# Reshaping a minibinder for the exodeoxyribonuclease VII small subunit

The binder covers a long helical surface, where a strip of hydrophobic side chains is bordered by charged and polar ones. That surface belongs to the target, the small subunit of exodeoxyribonuclease VII from Porphyromonas. The binder has 86 residues and meets it with two helices. All structures and outcomes here are computed, and none has been checked by experiment.

Target sequence: MNNQDTDIELTYDEAVAETEAILNELESQQLPIDQILAKSKRVVALIAHCRKEISKVSDEVDNILSELKQNESKTNSQEQ

Starting binder: SPSKKEVKELLKELQDLIKRAERLFDSFFEQIEERIAEIISSAEEEDEEEEIEEDIEGLISLLKEILKKQKSYLKQFKKLFKKLLQ

The two are predicted to dock like this:
């Protein structure tokens, strides 16, 4: 099973913790260049997961604000 | 509990925070990909090891900035969600 297939379920908090772990490895170990690149690409995947989680929240906030604006229009019409 | 007006204002603050985070993370994608491409190009061209080391240091520095921003936005999101859920 590819680790990238499970990234959708990774929470924002867990993505931050894994990114920090990767940085600690890159700073504390003398890694060959292919491992540095692989770990950096993993960070790209973690950032993409964070971006996706932010988009989910963005959609929910937009929906709530749209519902509030729609309810304000309906209330104003009834008050007249 | 917050009033309906306070909820609306908090949601607008969250929306602004989200839009800033989206722009920043999109920029980070571009910057990381560029840094990775530079390292690959340097390795393929058999550039001097010092030059490759400088490219790697630049990538690590960028990843540190990204982690700092991820932590900062996480803290700000948690603060706003806590206010909304009171």
């Amino acid at each position: 099973m590819n680790n990238q297939d499970t990234d959708i379920e990774l929470t924002y908090d867990e993505a931050v913790a894994e990114t920090e772990a990767i940085l600690n490895e890159l700073e504390s170990q003398q890694l060959p260049i292919d491992q540095i690149l692989a770990k950096s690409k993993r960070v790209v995947a973690l950032i993409a997961h964070c971006r996706k989680e932010i988009s989910k929240v963005s959609d929910e906030v937009d929906n709530i604000l749209s519902e509030l604006k729609q309810n304000e229009s309906k209330t104003n019409s009834q008050e007249q | 509990s917050p009033s309906k007006k306070e909820v609306k204002e908090l949601l607008k603050e969250l929306q602004d925070l989200i839009k800033r985070a989206e722009r920043l993370f999109d920029s980070f994608f571009e910057q990381i990909e560029e840094r990775i491409a530079e390292i690959i190009s340097s390795a393929e061209e058999e550039d001097e090891e010092e030059e490759i080391e400088e490219d790697i240091e630049g990538l690590i520095s960028l990843l540190k900035e990204i982690l700092k921003k991820q932590k900062s936005y996480l803290k700000q999101f948690k603060k706003l969600f806590k206010k909304l859920l009171q």

Each round makes swaps in the parent, the best binder so far, and is judged against it.

## Round 1

What does phenylalanine do in place of Lys71, which touches target Val16 and forms a salt bridge with Glu20? Predicted affinity falls, and the parent stays. The ring reaches both residues but cannot pair with a charge, which may explain the loss.

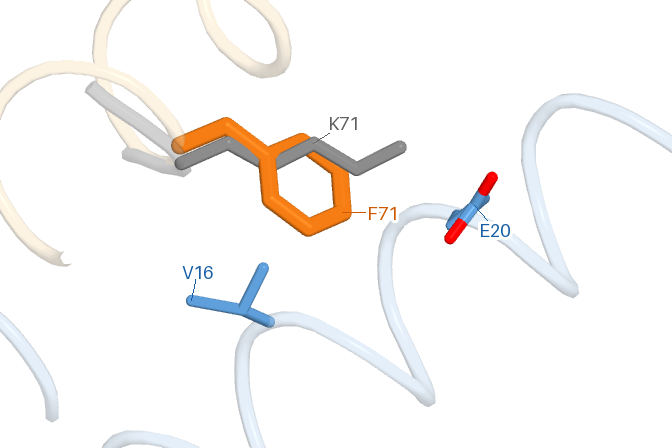
Phenylalanine (new, orange) in place of Lys71 (old, gray), with target Val16 and Glu20 (blue). These views use one predicted model apiece and draw its polar contacts as dashes; some don't hold up in repeat predictions, and the text doesn't count them.

## Round 2

How does glutamate fare in place of Ile60, which rests on target Leu26? The swap is predicted to weaken binding and is dropped. Glutamate only grazes target Leu23 and Leu26, and its charge probably suits these oily neighbors poorly.

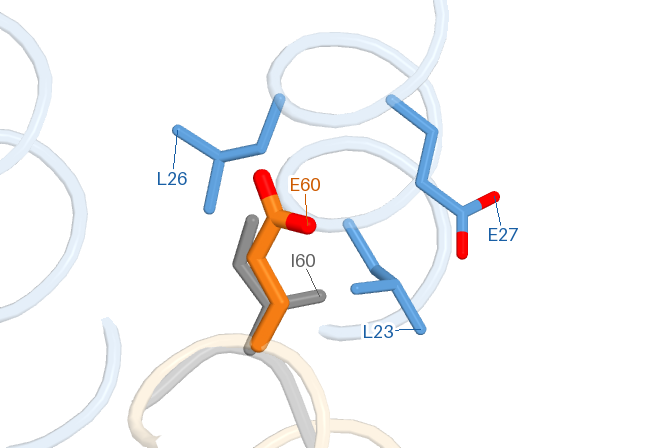
Glutamate in place of Ile60, with target Leu23, Leu26 and Glu27.

## Round 3

What follows from lysine in place of Ile66, which contacts target Ile47, and isoleucine in place of Tyr73, which brushes target Tyr12? The pair is predicted to destabilize the complex greatly, so neither is kept. Neither new side chain holds a steady contact. A charge beside a hydrophobic patch could be costly, but the two effects cannot be separated.

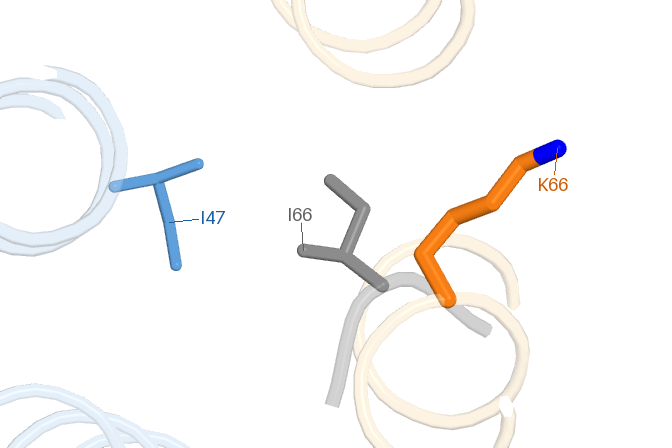
Lysine in place of Ile66, with target Ile47.

## Round 4

Binder Leu59 skims target Ser40, while binder Lys71 meets target Val16 and Glu20. What happens with asparagine in place of Leu59 and arginine in place of Lys71? The design is far less likely to bind, by the model, and is set aside. It cannot be placed on the target with confidence, leaving no contacts to explain the result.

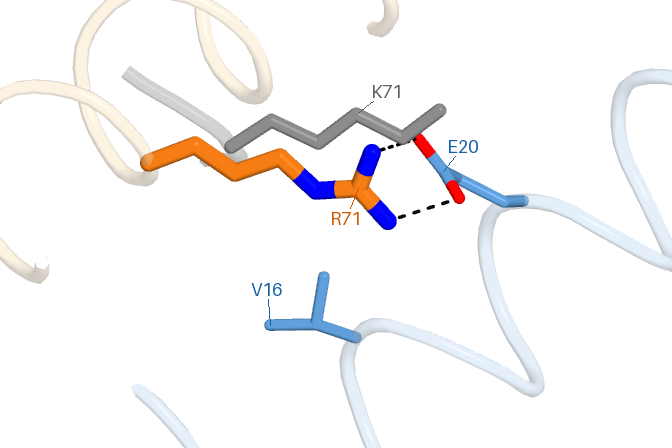
Arginine in place of Lys71, with target Val16 and Glu20.

## Round 5

What comes of alanine in place of Ile36, which lies against target Ser40 and Lys41? Predicted affinity falls, so isoleucine remains. Alanine makes no lasting contact, presumably because its methyl group is too short to span the gap.

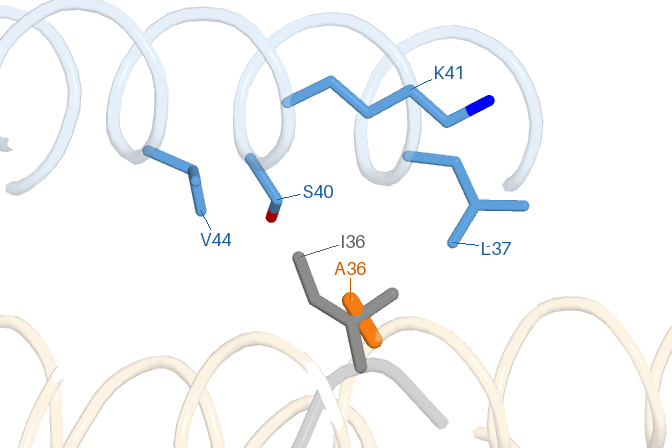
Alanine in place of Ile36, with target Leu37, Ser40, Lys41 and Val44.

## Round 6

How does alanine fare in place of Ile18, which touches target Ile54, Val57 and Ser58? The swap is predicted to strengthen binding, and this design becomes the parent.

Alanine keeps only target Ser58, but its neighbors gain. Binder Leu14 reaches target Val57, binder Ala21 meets target Ile54, and binder Glu22 hydrogen-bonds to target Ser55. A smaller side chain may let the helices settle closer together.

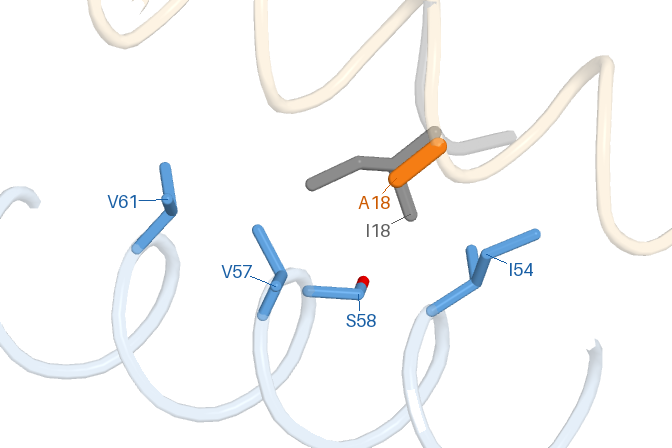
Alanine in place of Ile18, with target Ile54, Val57, Ser58 and Val61.

## Round 7

Binder Lys8 forms a salt bridge with target Glu72, and binder Phe77 leans on target Ile54. What do isoleucine in place of Lys8 and leucine in place of Phe77 bring? Predicted affinity falls sharply, and both are discarded. Isoleucine finds target Leu68, leucine has no steady partner, and binder Lys19 loses its salt bridge to target Asp62. Either the lost charge pairs or the missing ring could be responsible.

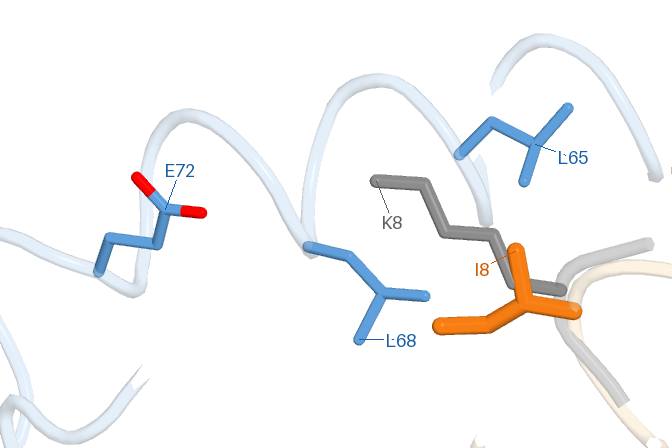
Isoleucine in place of Lys8, with target Leu65, Leu68 and Glu72.

## Round 8

Binder Phe77 touches target Ile54, and binder Phe81 touches target Asp5, Ile8 and Val57. What if leucine in place of Phe77 comes with lysine in place of Phe81? Together they are predicted to destabilize the complex, and the parent stands. Neither replacement stays in contact, suggesting that removing both rings leaves this end underpacked.

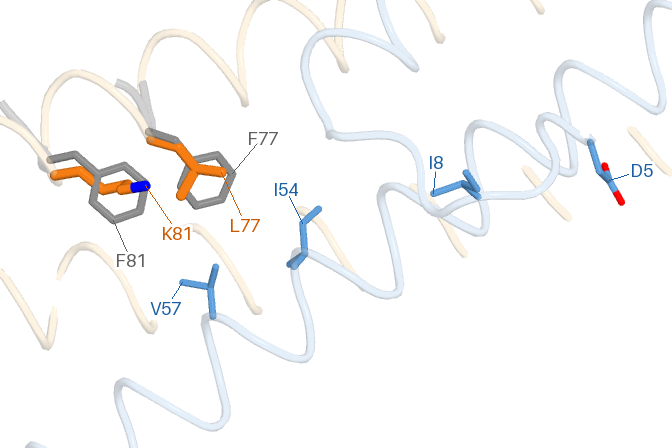
Lysine in place of Phe81 and leucine in place of Phe77, with target Asp5, Ile8, Ile54 and Val57.

## Round 9

Binder Phe25 sits among target Tyr12, Ile47, Cys50, Arg51 and Ile54, while binder Lys78 touches target Glu9 and pairs with Asp13. What about leucine in place of Phe25 and arginine in place of Lys78? Predicted affinity is about level, so the parent is retained. Leucine still covers target Ile47, Cys50 and Arg51, and arginine keeps the salt bridge, so the essential chemistry seems preserved.

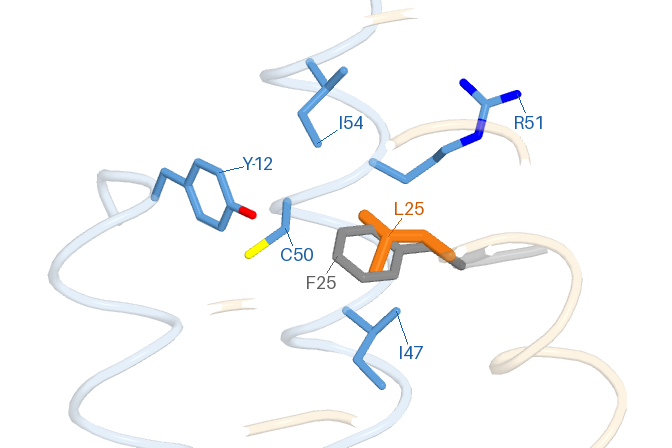
Leucine in place of Phe25, with target Tyr12, Ile47, Cys50, Arg51 and Ile54.

## Round 10

Binder Phe29 covers target Val44, Ile47 and Ala48, and binder Phe77 meets target Ile54. What follows from leucine in place of Phe29 and tryptophan in place of Phe77? The pair is predicted to stabilize the complex, and both swaps enter the parent.

Leucine keeps the same partners, while tryptophan lies on target Val57 instead of Ile54. Leucine may fit its patch more easily, and the larger ring may offer useful reach, though this round cannot divide the credit.

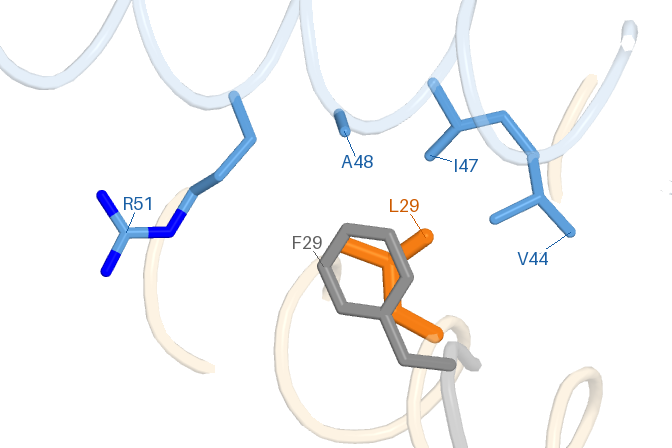
Leucine in place of Phe29, with target Val44, Ile47, Ala48 and Arg51.

## Round 11

Binder Glu22 pairs with target Arg51 and hydrogen-bonds to Ser55, while binder Leu29 covers target Val44, Ile47 and Ala48. How do asparagine in place of Glu22 and phenylalanine in place of Leu29 fare? They are predicted to weaken binding greatly and are dropped. The ring adds a contact with target Arg51, and asparagine keeps the hydrogen bond. Being neutral, it forfeits the salt bridge, a plausible part of the cost.

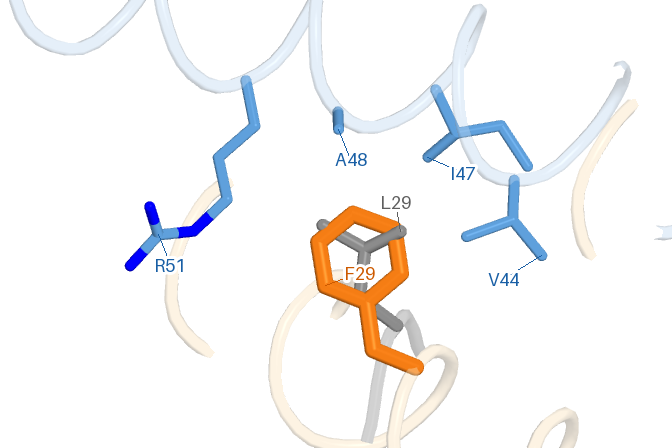
Phenylalanine in place of Leu29, with target Val44, Ile47, Ala48 and Arg51.

## Round 12

What does arginine alone do in place of Lys71, the partner of target Val16 and Glu20? Predicted affinity hardly moves, and lysine stays. Arginine leaves Val16 but keeps the salt bridge to Glu20. This points to the Leu59 swap as the trouble in round 4, although the parent has since changed.

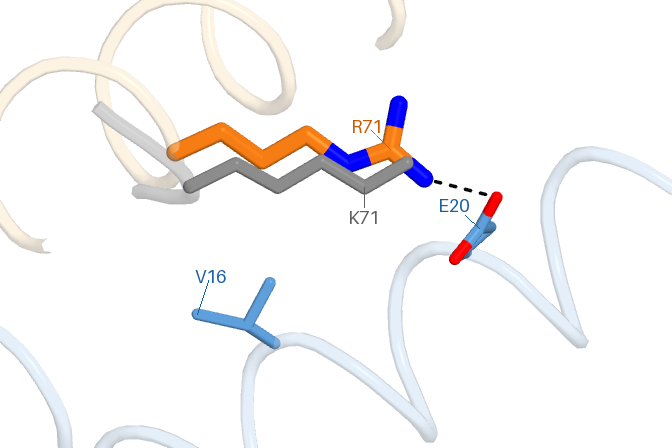
Arginine in place of Lys71, with target Val16 and Glu20.

## Round 13

What comes of histidine in place of Leu67, which rests on target Thr19 and Glu20? The design is more likely to bind, by the model, and takes over as parent.

Histidine keeps both contacts and adds target Val16 and Leu23. A flat ring with polar nitrogens may suit this partly oily, partly polar patch. Binder Lys71 loses its salt bridge to target Glu20, so that pairing appears dispensable here.

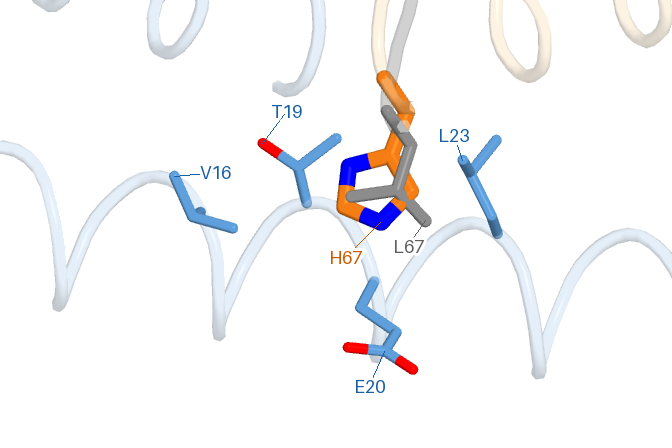
Histidine in place of Leu67, with target Val16, Thr19, Glu20 and Leu23.

## Round 14

How does phenylalanine fare on its own in place of Leu29, which touches target Val44, Ile47 and Ala48? Predicted affinity falls, and leucine is retained. The ring trades target Val44 for Arg51, and binder Gln70 loses its hydrogen bond to target Thr19. Extra bulk may disturb the fit, which suggests that leucine contributes to the gain in round 10.

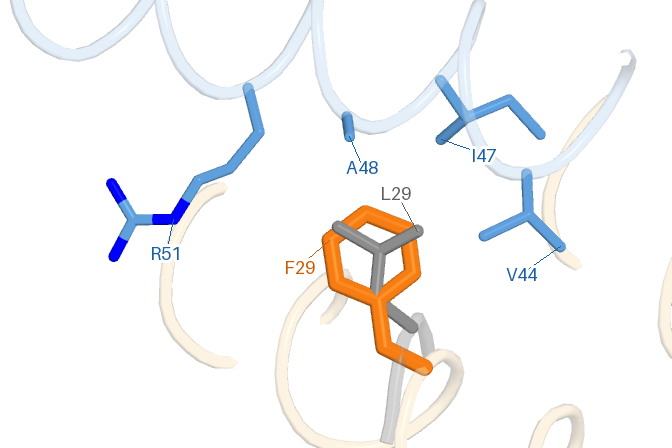
Phenylalanine in place of Leu29, with target Val44, Ile47, Ala48 and Arg51.

## Round 15

Binder Gln70 nestles among target Tyr12, Val16, Thr19, Ile47 and Cys50, with a backbone hydrogen bond to Tyr12 and a hydrogen bond to Thr19. What happens with tyrosine in place of Gln70? The swap is predicted to destabilize the complex severely and is discarded. Tyrosine still touches target Val16, Ile47 and Cys50 but makes neither bond, probably because its rigid ring cannot position a polar group as glutamine does.

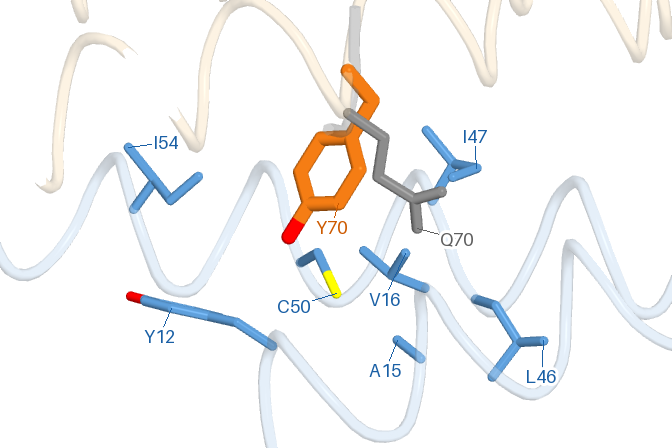
Tyrosine in place of Gln70, with target residues including Tyr12, Val16, Ile47 and Cys50.

## Round 16

What does valine do in place of Ala43, which just brushes target Ile33? Predicted binding is essentially unchanged, and the parent stays. Valine also only skims Ile33, so the position seems too peripheral for a little added bulk to count.

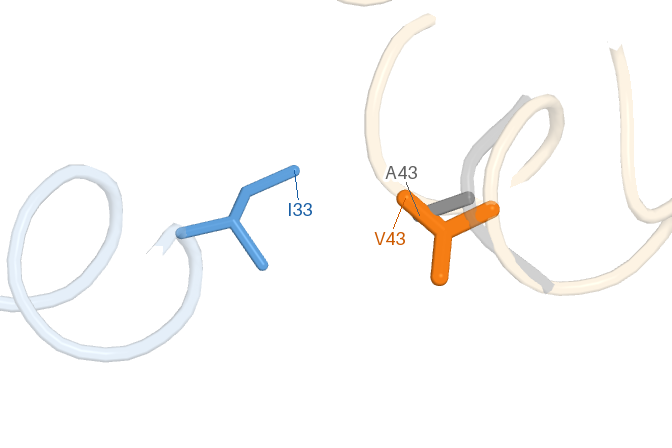
Valine in place of Ala43, with target Ile33.

## Round 17

What comes of isoleucine alone in place of Lys8, which pairs with target Glu72? The design is about as likely to bind, by the model, and is not carried forward. Isoleucine merely grazes target Leu65 and Leu68. The salt bridge seems to add little, which casts suspicion on the Phe77 swap in round 7, albeit in a different parent.

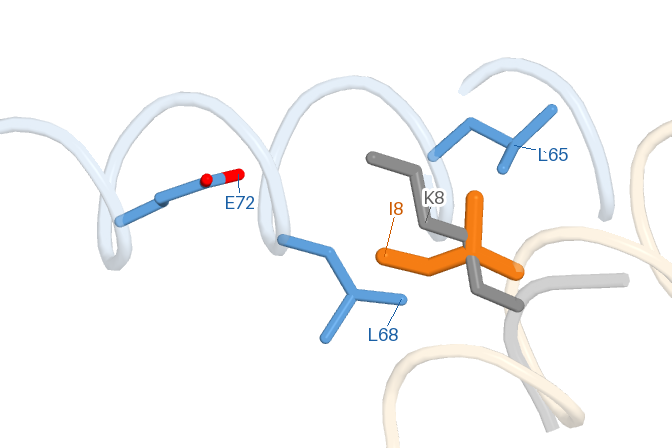
Isoleucine in place of Lys8, with target Leu65, Leu68 and Glu72.

## Round 18

How does methionine fare in place of Leu63, which contacts target Leu23, Ser40 and Val43? Predicted affinity holds steady, and leucine remains. Methionine meets the same residues, so either hydrophobic side chain apparently fills the space.

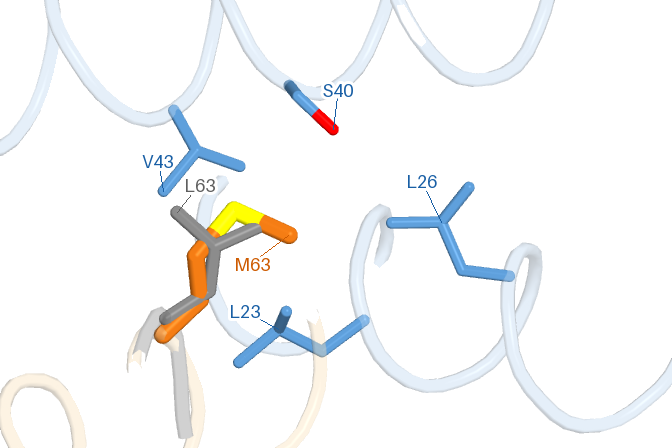
Methionine in place of Leu63, with target Leu23, Leu26, Ser40 and Val43.

## What this target wants from a binder

The best design comes from round 13 and is far more likely to bind than the start, by the model. It carries alanine in place of Ile18, leucine in place of Phe29, histidine in place of Leu67 and tryptophan in place of Phe77, and its interface is predicted with confidence.

Final binder: SPSKKEVKELLKELQDLAKRAERLFDSFLEQIEERIAEIISSAEEEDEEEEIEEDIEGLISLLKEIHKKQKSYLKQWKKLFKKLLQ

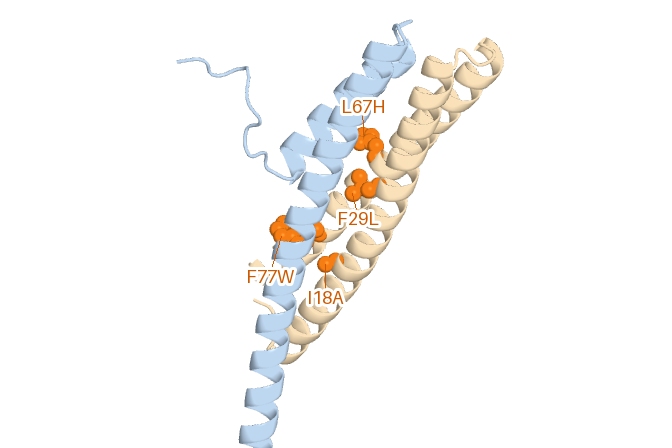
The final complex, with the target pale blue, the binder pale orange and side chains changed from the start as orange spheres.

On the binder's first helix, the predictions favor carefully matched sizes: small Ala18 opposite target Ser58, medium Leu29 against target Val44, Ile47 and Ala48, and Ile36 long enough to reach target Lys41. Binder position 25 appears to accept phenylalanine or leucine, and acidic residues at 22 and 26 pair with target Arg51.

On the second helix, they favor His67 beside target Thr19 and Glu20, and Gln70 hydrogen-bonded to target Tyr12 and Thr19. They also prefer hydrophobic side chains at binder positions 60 and 63 and a positive one at 71. Support for the binder's Glu22, Leu59, Ile66 and an aromatic ring at 77 is less direct, since it comes from paired swaps.

The predictions argue against putting charges on the hydrophobic strip, shortening binder position 36 to alanine, or placing bulky rings at 29, 70 and 71.